Engineer: The surface our minibinder covers is made largely of loops, with parts of nearby strands and helices, on the 2'-5' RNA ligase from Parvularcula.

The target sequence is: MASPIILTLQLDAKSQDFFQDERKRWFVPRLDQVPAHLTLFHKLPGEEREAVMEALGEACAAREPFEVVVAEVLSLGAGVAYRLRSEALERLRQDLAHAFFPWLTGQDRQGFRAHVTVQNKVTKATAEACRAVIEAEFEPFTATAEGVQLWSYEGGPWGTIGAVSFGH

The starting binder, 82 residues long, is: QSSYDYYSRDEAREILQEILEEFEEEAESDGHDPEIEFIRFLLSMLDNGIESVSSAFGDMTLPELIFYFLNDDFNFSFVFQQ

This is the structural model for those sequences.
Amino acid sequence: MASPIILTLQLDAKSQDFFQDERKRWFVPRLDQVPAHLTLFHKLPGEEREAVMEALGEACAAREPFEVVVAEVLSLGAGVAYRLRSEALERLRQDLAHAFFPWLTGQDRQGFRAHVTVQNKVTKATAEACRAVIEAEFEPFTATAEGVQLWSYEGGPWGTIGAVSFGH
Amino acid sequence: QSSYDYYSRDEAREILQEILEEFEEEAESDGHDPEIEFIRFLLSMLDNGIESVSSAFGDMTLPELIFYFLNDDFNFSFVFQQ
Repeated sequence: MASPIILTLQLDAKSQDFFQDERKRWFVPRLDQVPAHLTLFHKLPGEEREAVMEALGEACAAREPFEVVVAEVLSLGAGVAYRLRSEALERLRQDLAHAFFPWLTGQDRQGFRAHVTVQNKVTKATAEACRAVIEAEFEPFTATAEGVQLWSYEGGPWGTIGAVSFGH
Repeated sequence: QSSYDYYSRDEAREILQEILEEFEEEAESDGHDPEIEFIRFLLSMLDNGIESVSSAFGDMTLPELIFYFLNDDFNFSFVFQQ
């Protein structure tokens, strides 16, 4: 059985470093086993890898890198995330969801709410304290979306499959 | 392969039990929490030797399900739908 595929948005290096530092700051250390990420799709069938890559190639070739606003702090209840907003990102996610529709399950069929999680699986009181600290420090900023990264789920940390860059 | 067995079954049980104890302590005034119930479900599966879950969500191994639960904002309400 081929390992499931996870798709994430590739951000510019500076923005990625910011989210990685925030995850290191806030995530429970023994749970911090994957890089900071913005999930596009949580689970695509590994046996369809070629079709996934083809659809990504087409979608990414049709686009240039685009801006994404890191807009606000979002409560997850038992955690905290940054909320990201971009019309271009919504269109990308919608186009890919149409291409992948026969394979979408569960959460991937729901509405898309772009975010980068920095803390999860803590008590609500701990999450609220984290959210308050971040809100006091936070000013919205602009990141650049540069492509889509593909990962395989290996029963633990993600294995790297590759990336598809947005074209020029 | 990148990394497998980040959580052995014993490690997964320990982590889930620690989280459960913290969440139960916080939730004493409410008494009901869907996430507490899901953690109890996972622990029960571990205790009964379940290796995988089959659902409308698709097949997942128990280590896969536990890892997603612990490391992502994955909504596990879909695991119970048939």

How do they meet?

Analyst: Every structure and outcome here is computed, and none comes from an experiment. The binder's first helix lies along target Arg30 and the stretch from Lys121 to Ala125. Its third helix meets target Leu31, Val34, Lys43 and Tyr153, while its loops reach target Gly106, Gln107 and His115. Each step modifies the binder and is compared with the current lead, initially the starting design.

Engineer: The first step puts aspartate in place of Glu22, leucine in place of both Phe23 and Phe57, and asparagine in place of Asp59. What happens?

Analyst: Computed binding goes down, and no reliable pose emerges. Phe23 originally rests against target Lys121 through Thr123, and Phe57 against target Thr105 and Gly106. Leucine may cover these surfaces less well, but the replacements cannot be judged separately.

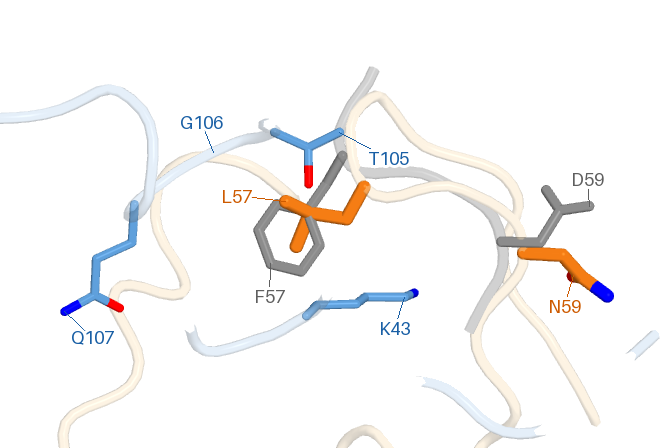
Leucine in place of Phe57 and asparagine in place of Asp59 near target Lys43 and Gly106, with old side chains gray, new ones orange and target residues blue. Only one of the repeated predictions is pictured each time, with dashes for its possible hydrogen bonds; the discussion ignores those that don't recur across predictions.

Engineer: What about proline in place of Ser3, phenylalanine in place of Glu14, arginine in place of Phe57 and leucine in place of Glu64?

Analyst: This variant is predicted to bind more weakly, with its placement uncertain. Glu14 and Glu64 form salt bridges with target Arg30 and Lys43, respectively. Nonpolar side chains cannot do that, which may contribute.

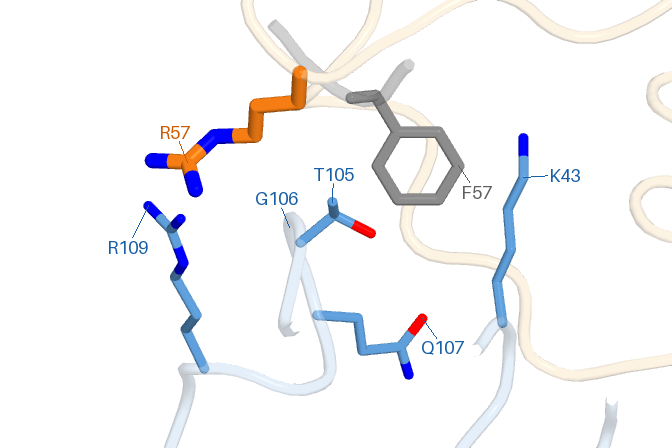
Arginine in place of Phe57, laid onto the earlier pose near target Lys43, Gly106 and Arg109.

Engineer: Suppose we use tryptophan in place of Ser3, histidine in place of Glu18, tyrosine in place of Leu70 and asparagine in place of Phe74.

Analyst: Computed binding goes down sharply, leaving no trustworthy pose. The lead pairs Glu18 with target Arg30 and sets Leu70 against target Leu31. Removing the charge or enlarging the leucine could each be costly.

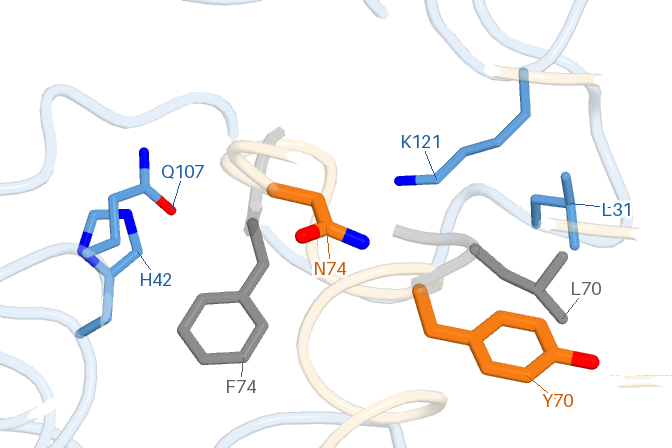
Tyrosine in place of Leu70 and asparagine in place of Phe74, with target Leu31, His42, Gln107 and Lys121.

Engineer: And alanine in place of Tyr6, tyrosine in place of both Phe23 and Phe69, and glutamate in place of Phe78?

Analyst: Predicted binding is about level, so the starting design remains the lead. Tyr23 adds a hydrogen bond to the backbone of target Val122, while Ala6 and Glu78 give up most of the old rings' contact. Gains and losses may cancel.

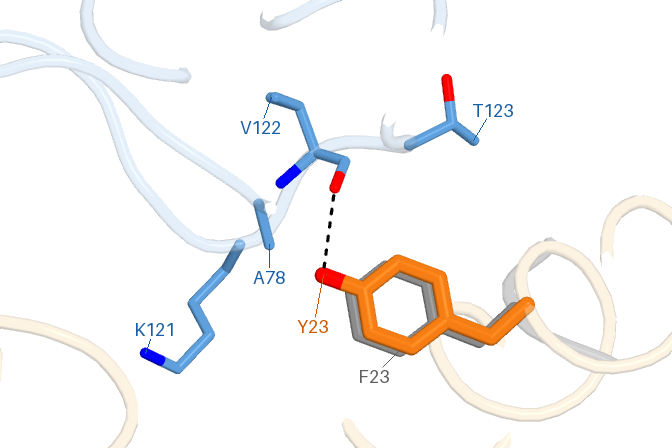
Tyrosine in place of Phe23 beside target Lys121, Val122 and Thr123.

Engineer: How does tyrosine in place of Phe69 fare alone?

Analyst: It is superior by the score and becomes the current lead. Either ring, in the third helix, lies against target Lys121, with the same backbone hydrogen bond. Binder Glu64 gains contact with target Pro4, but salt bridges to target Lys43 and Lys121 disappear. The contacts do not explain the gain.

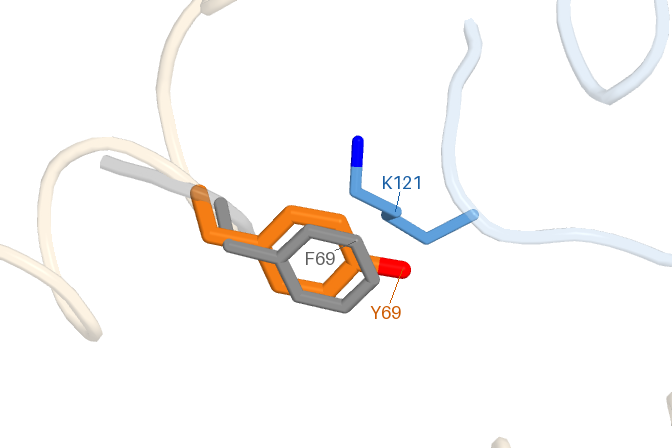
Tyrosine in place of Phe69 next to target Lys121.

Engineer: Next come proline in place of Glu14, arginine in place of Glu18, alanine in place of Gly58 and asparagine in place of Glu64.

Analyst: The result is computed to be strongly unfavorable, and the pose is different. Both salt bridges to target Arg30 vanish, and Asn64 leaves target Tyr153 for a hydrogen bond with target Lys43. Proline may also disturb the first helix, and Arg18 could repel Arg30.

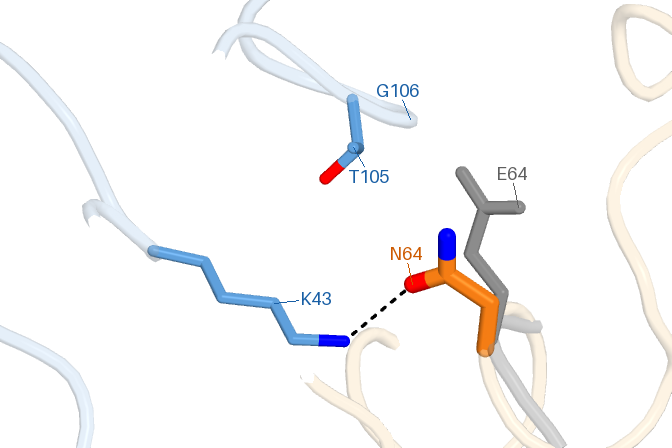
Asparagine in place of Glu64 near target Lys43, Thr105 and Gly106, with the old binder laid onto the new pose.

Engineer: What comes of glycine in place of Asp59 and valine in place of Phe78?

Analyst: Computed binding goes down. Position 59 only grazes target Lys43 either way. In the loop, Phe78 covers target Gly106 and Gln107, whereas valine keeps just Gly106. Lost coverage may matter, as may glycine's flexibility in a strand.

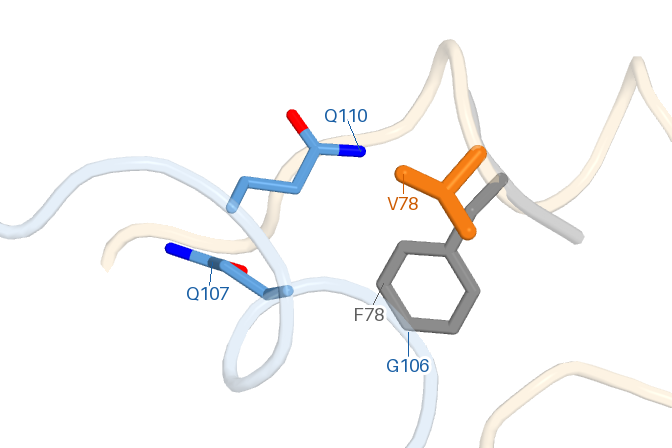
Valine in place of Phe78 beside target Gly106, Gln107 and Gln110.

Engineer: Take glutamine in place of Ile19, leucine in place of Glu26, lysine in place of Met60 and glutamate in place of Asp72.

Analyst: That design is far inferior by the score and has no dependable pose. Leucine cannot reproduce Glu26's side-chain hydrogen bonds to the backbone of target Lys124 and Ala125. Lysine also puts positive charge where Met60 touches target Lys43. Either might contribute.

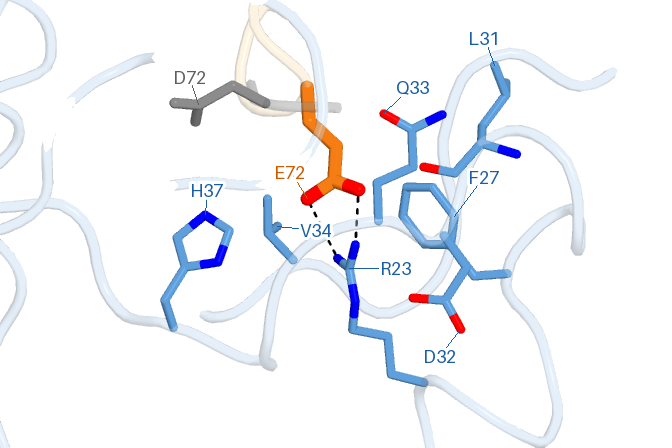
Glutamate in place of Asp72, with target Arg23, Phe27, Asp32 and His37.

Engineer: What does methionine in place of Phe67 do?

Analyst: The binder is predicted to bind more weakly, and it shifts. The third-helix ring nestles among target Val34, Tyr153, Pro157 and Trp158, while methionine offers only a backbone hydrogen bond to Tyr153. A flexible chain seems a poor substitute for a broad nonpolar face here.

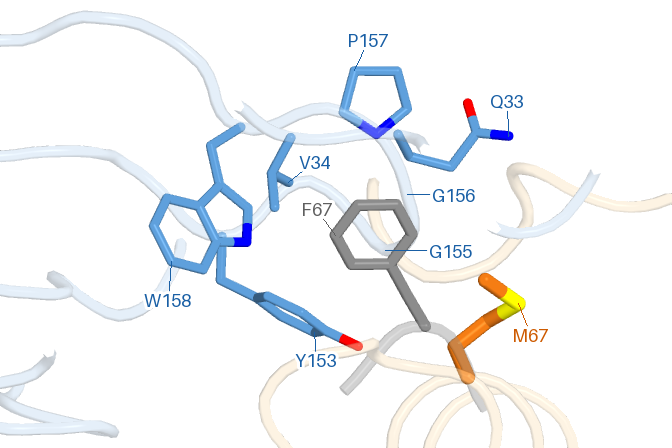
Methionine in place of Phe67 among target Val34, Tyr153, Pro157 and Trp158.

Engineer: How about tyrosine in place of Phe23 with histidine in place of Phe67?

Analyst: The pair is computed to be unfavorable, with a shifted pose. Tyr23 again bonds to the backbone of target Val122. His67 touches target Tyr153 and Gly155 but loses Val34, Pro157 and Trp158, which may outweigh that bond.

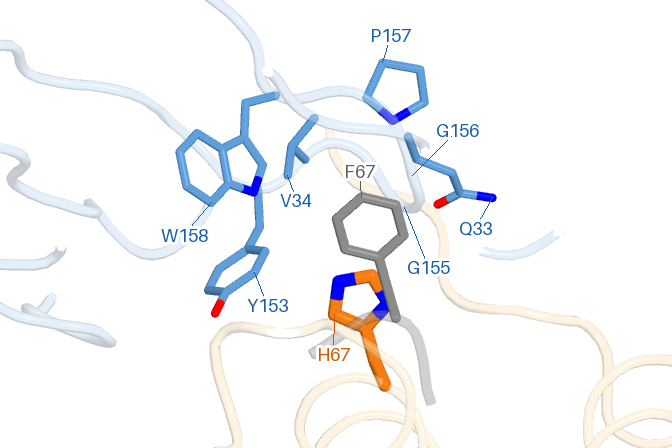
Histidine in place of Phe67 near target Val34, Tyr153 and Gly155.

Engineer: Now consider arginine in place of Asp5 and alanine in place of Tyr6.

Analyst: Computed binding goes up, and both carry forward into the current lead. In this opening loop, Arg5 makes a backbone hydrogen bond to target Gln33, where aspartate has no lasting contact. Ala6 largely lets go of target Gly156 and Pro157, while binder Tyr4 gains target Pro35. The loop may settle better, though neither replacement earns the credit alone.

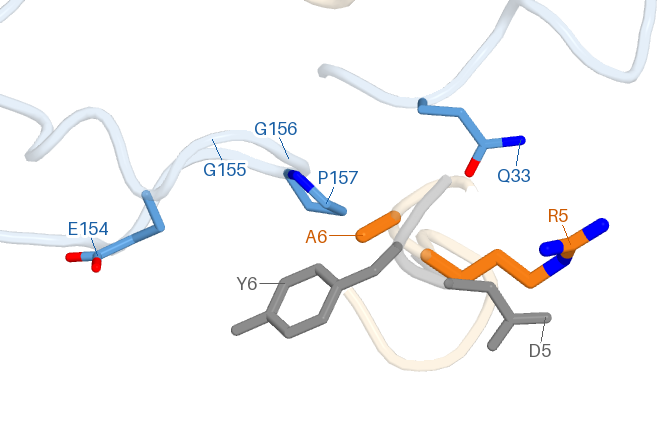
Arginine in place of Asp5 and alanine in place of Tyr6, near target Gln33, Gly156 and Pro157.

Engineer: What follows from methionine in place of Glu22, tyrosine in place of Phe57, serine in place of Asn71 and threonine in place of Asp72?

Analyst: This design is predicted to bind more tightly and takes over as the current lead. Met22 lies against target Val122 and Thr123, which binder Phe23 releases. Tyr57 keeps the backbone bond to target Lys43, adds contact with target Gly106 and hydrogen bonds to target Gln107. Ser71 bonds to target Arg23 and the Leu31 backbone, and Thr72 meets target Trp158. Faint contacts become definite ones, plausibly a shared benefit.

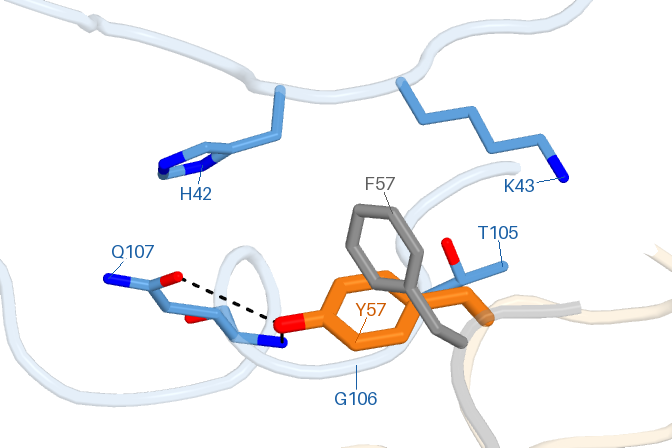
Tyrosine in place of Phe57 beside target Lys43, Gly106 and Gln107.

Engineer: And glutamine in place of Ser55 with glutamate in place of Phe78?

Analyst: The combination is inferior by the score. Position 55 stays clear of the target. Glu78 merely brushes target Gln110, whereas the ring also covers Gly106 and Gln107. Lost packing is a plausible cause, although Glu78 also appears in the earlier step that comes out level.

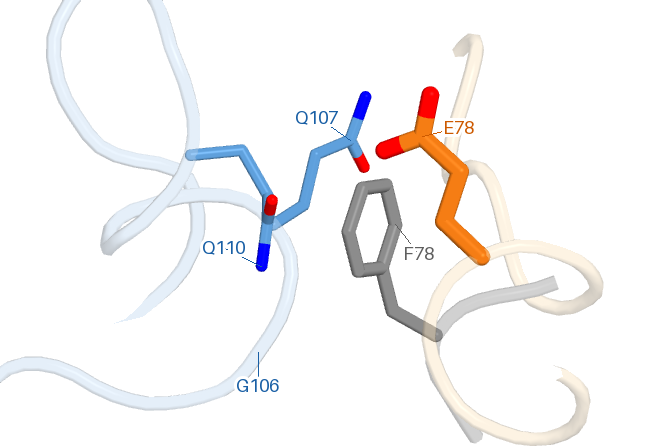
Glutamate in place of Phe78 near target Gly106, Gln107 and Gln110.

Engineer: What if we have tryptophan in place of Ser71 and tyrosine in place of Asp73?

Analyst: Computed binding goes down steeply, and the binder moves. Ser71's hydrogen bonds disappear, as do Asp73's to target Thr39, His42 and His115. Trp71 instead leans on target Leu31 and Gln33, and Tyr73 on target Lys121. These rings are probably too bulky for the original polar sites.

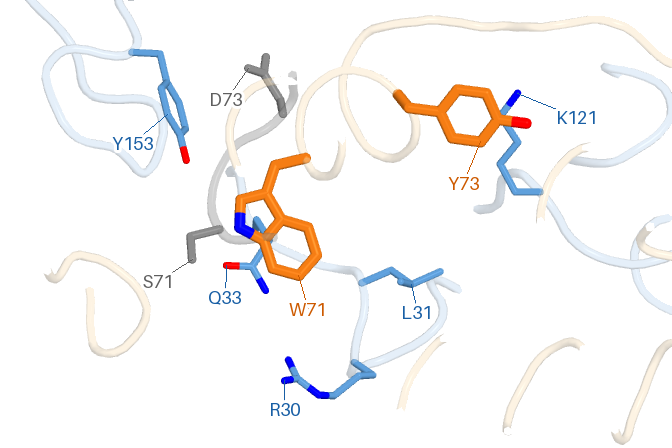
Tryptophan in place of Ser71 and tyrosine in place of Asp73 near target Leu31, Gln33 and Lys121, with the old binder laid onto the new pose.

Engineer: How do leucine in place of Ile19 and glutamine in place of Glu64 compare?

Analyst: Together they are computed to be unfavorable. Leu19 gains contact with target Lys121, while binder Phe23 loses it. Gln64 stays against target Tyr153 but, being neutral, forfeits the salt bridge to target Lys43, a possible cause.

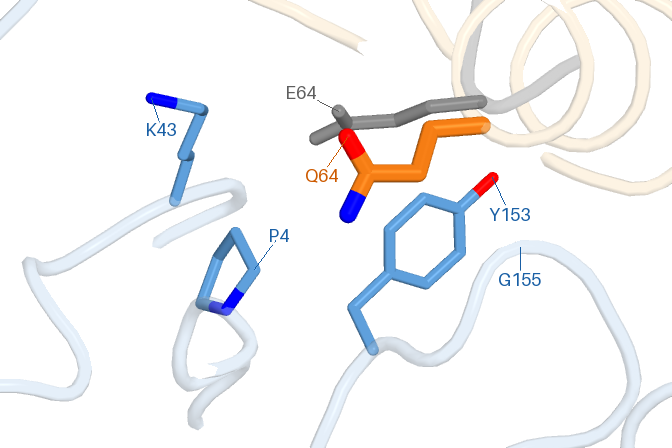
Glutamine in place of Glu64, with target Pro4, Lys43, Tyr153 and Gly155.

Engineer: What about histidine in place of Phe67 by itself?

Analyst: It is predicted to bind more weakly. Histidine retains target Tyr153 and Gly156 and bonds to the latter's backbone, but loses Gln33, Val34 and Pro157. As with methionine, this suggests that broad nonpolar coverage matters more here than a hydrogen bond.

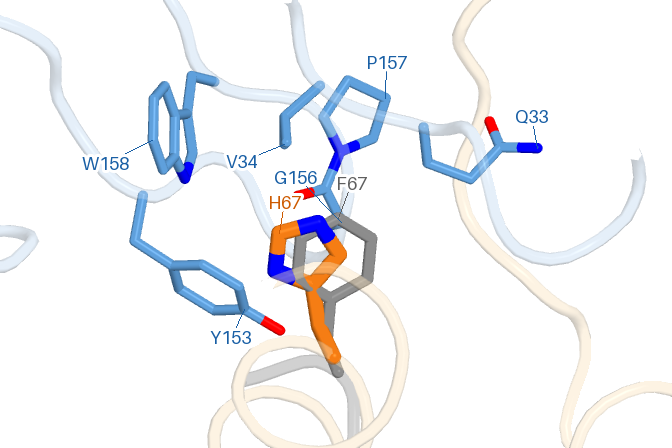
Histidine in place of Phe67 among target Gln33, Val34, Tyr153 and Gly156.

Engineer: And glutamate in place of Gly31?

Analyst: Computed binding is essentially unchanged, so the lead keeps glycine. Neither residue in this binder loop makes steady contact with the target.

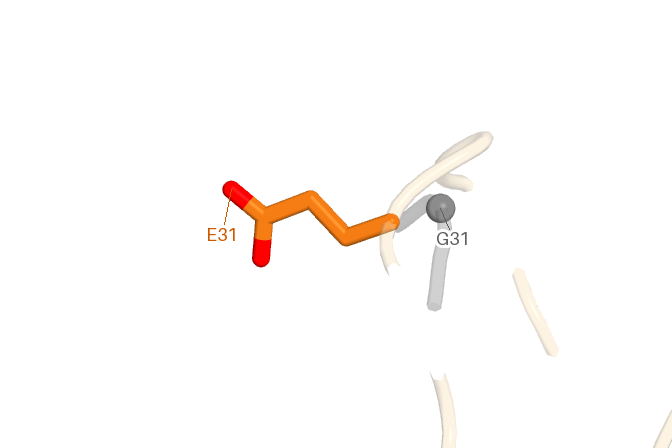
Glutamate in place of Gly31, with no target residue close enough to draw.

Engineer: What happens with glycine in place of Ala6, glutamine in place of Met22, methionine in place of Glu26 and isoleucine in place of Leu70?

Analyst: The variant is predicted to bind much more weakly, and its pose is unresolved. The replacements put at risk Met22's fit against target Val122 and Thr123, Glu26's bond to the target Lys124 backbone, and Leu70's contact with target Leu31. Their individual costs are unknown.

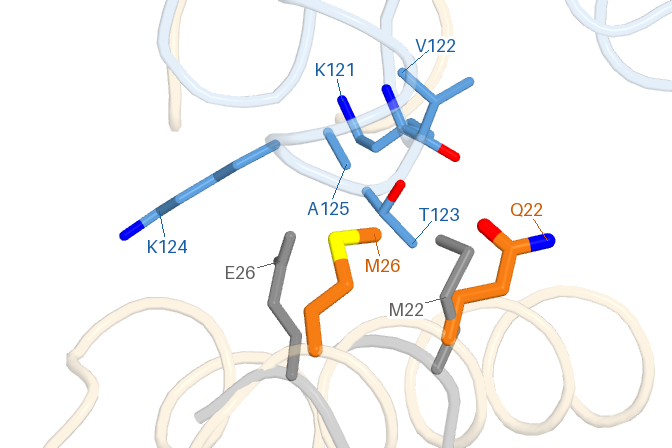
Glutamine in place of Met22 and methionine in place of Glu26, laid onto the earlier pose beside target Lys121 through Ala125.

Engineer: Which design stands best overall?

Analyst: The one carrying Arg5, Ala6, Met22, Tyr57, Tyr69, Ser71 and Thr72. It is far superior to the start by the score, with a confidently predicted interface.

Its sequence is: QSSYRAYSRDEAREILQEILEMFEEEAESDGHDPEIEFIRFLLSMLDNGIESVSSAYGDMTLPELIFYYLSTDFNFSFVFQQ

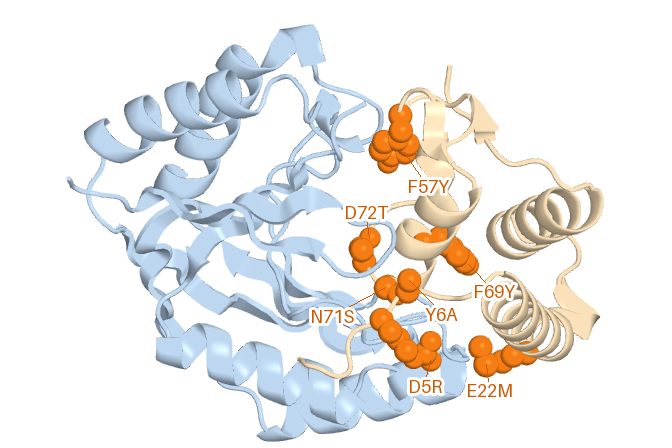
The whole final complex, with the target pale blue, the binder pale orange and side chains that differ from the start as orange spheres.

Engineer: So what does this target want from a binder?

Analyst: The best-isolated preferences in the predictions lie in the third helix: phenylalanine at 67, against target Val34, Tyr153 and Pro157, and tyrosine at 69, beside target Lys121.

The remaining evidence comes from grouped replacements. The predictions favor aromatic rings at binder positions 57 and 78 over target Gly106 and Gln107, and nonpolar Met22 and Leu70 against target Val122 and Leu31, respectively. They favor acidic side chains at 18 for target Arg30, at 64 for target Lys43, at 26 for the target Lys124 backbone and at 73 for target Thr39, His42 and His115. Small polar residues suit 71 and 72, and Arg5 with Ala6 suits the opening loop.

They argue against methionine or histidine at 67, bulky rings at 71 and 73 together, and removing the acids that face the target's basic residues.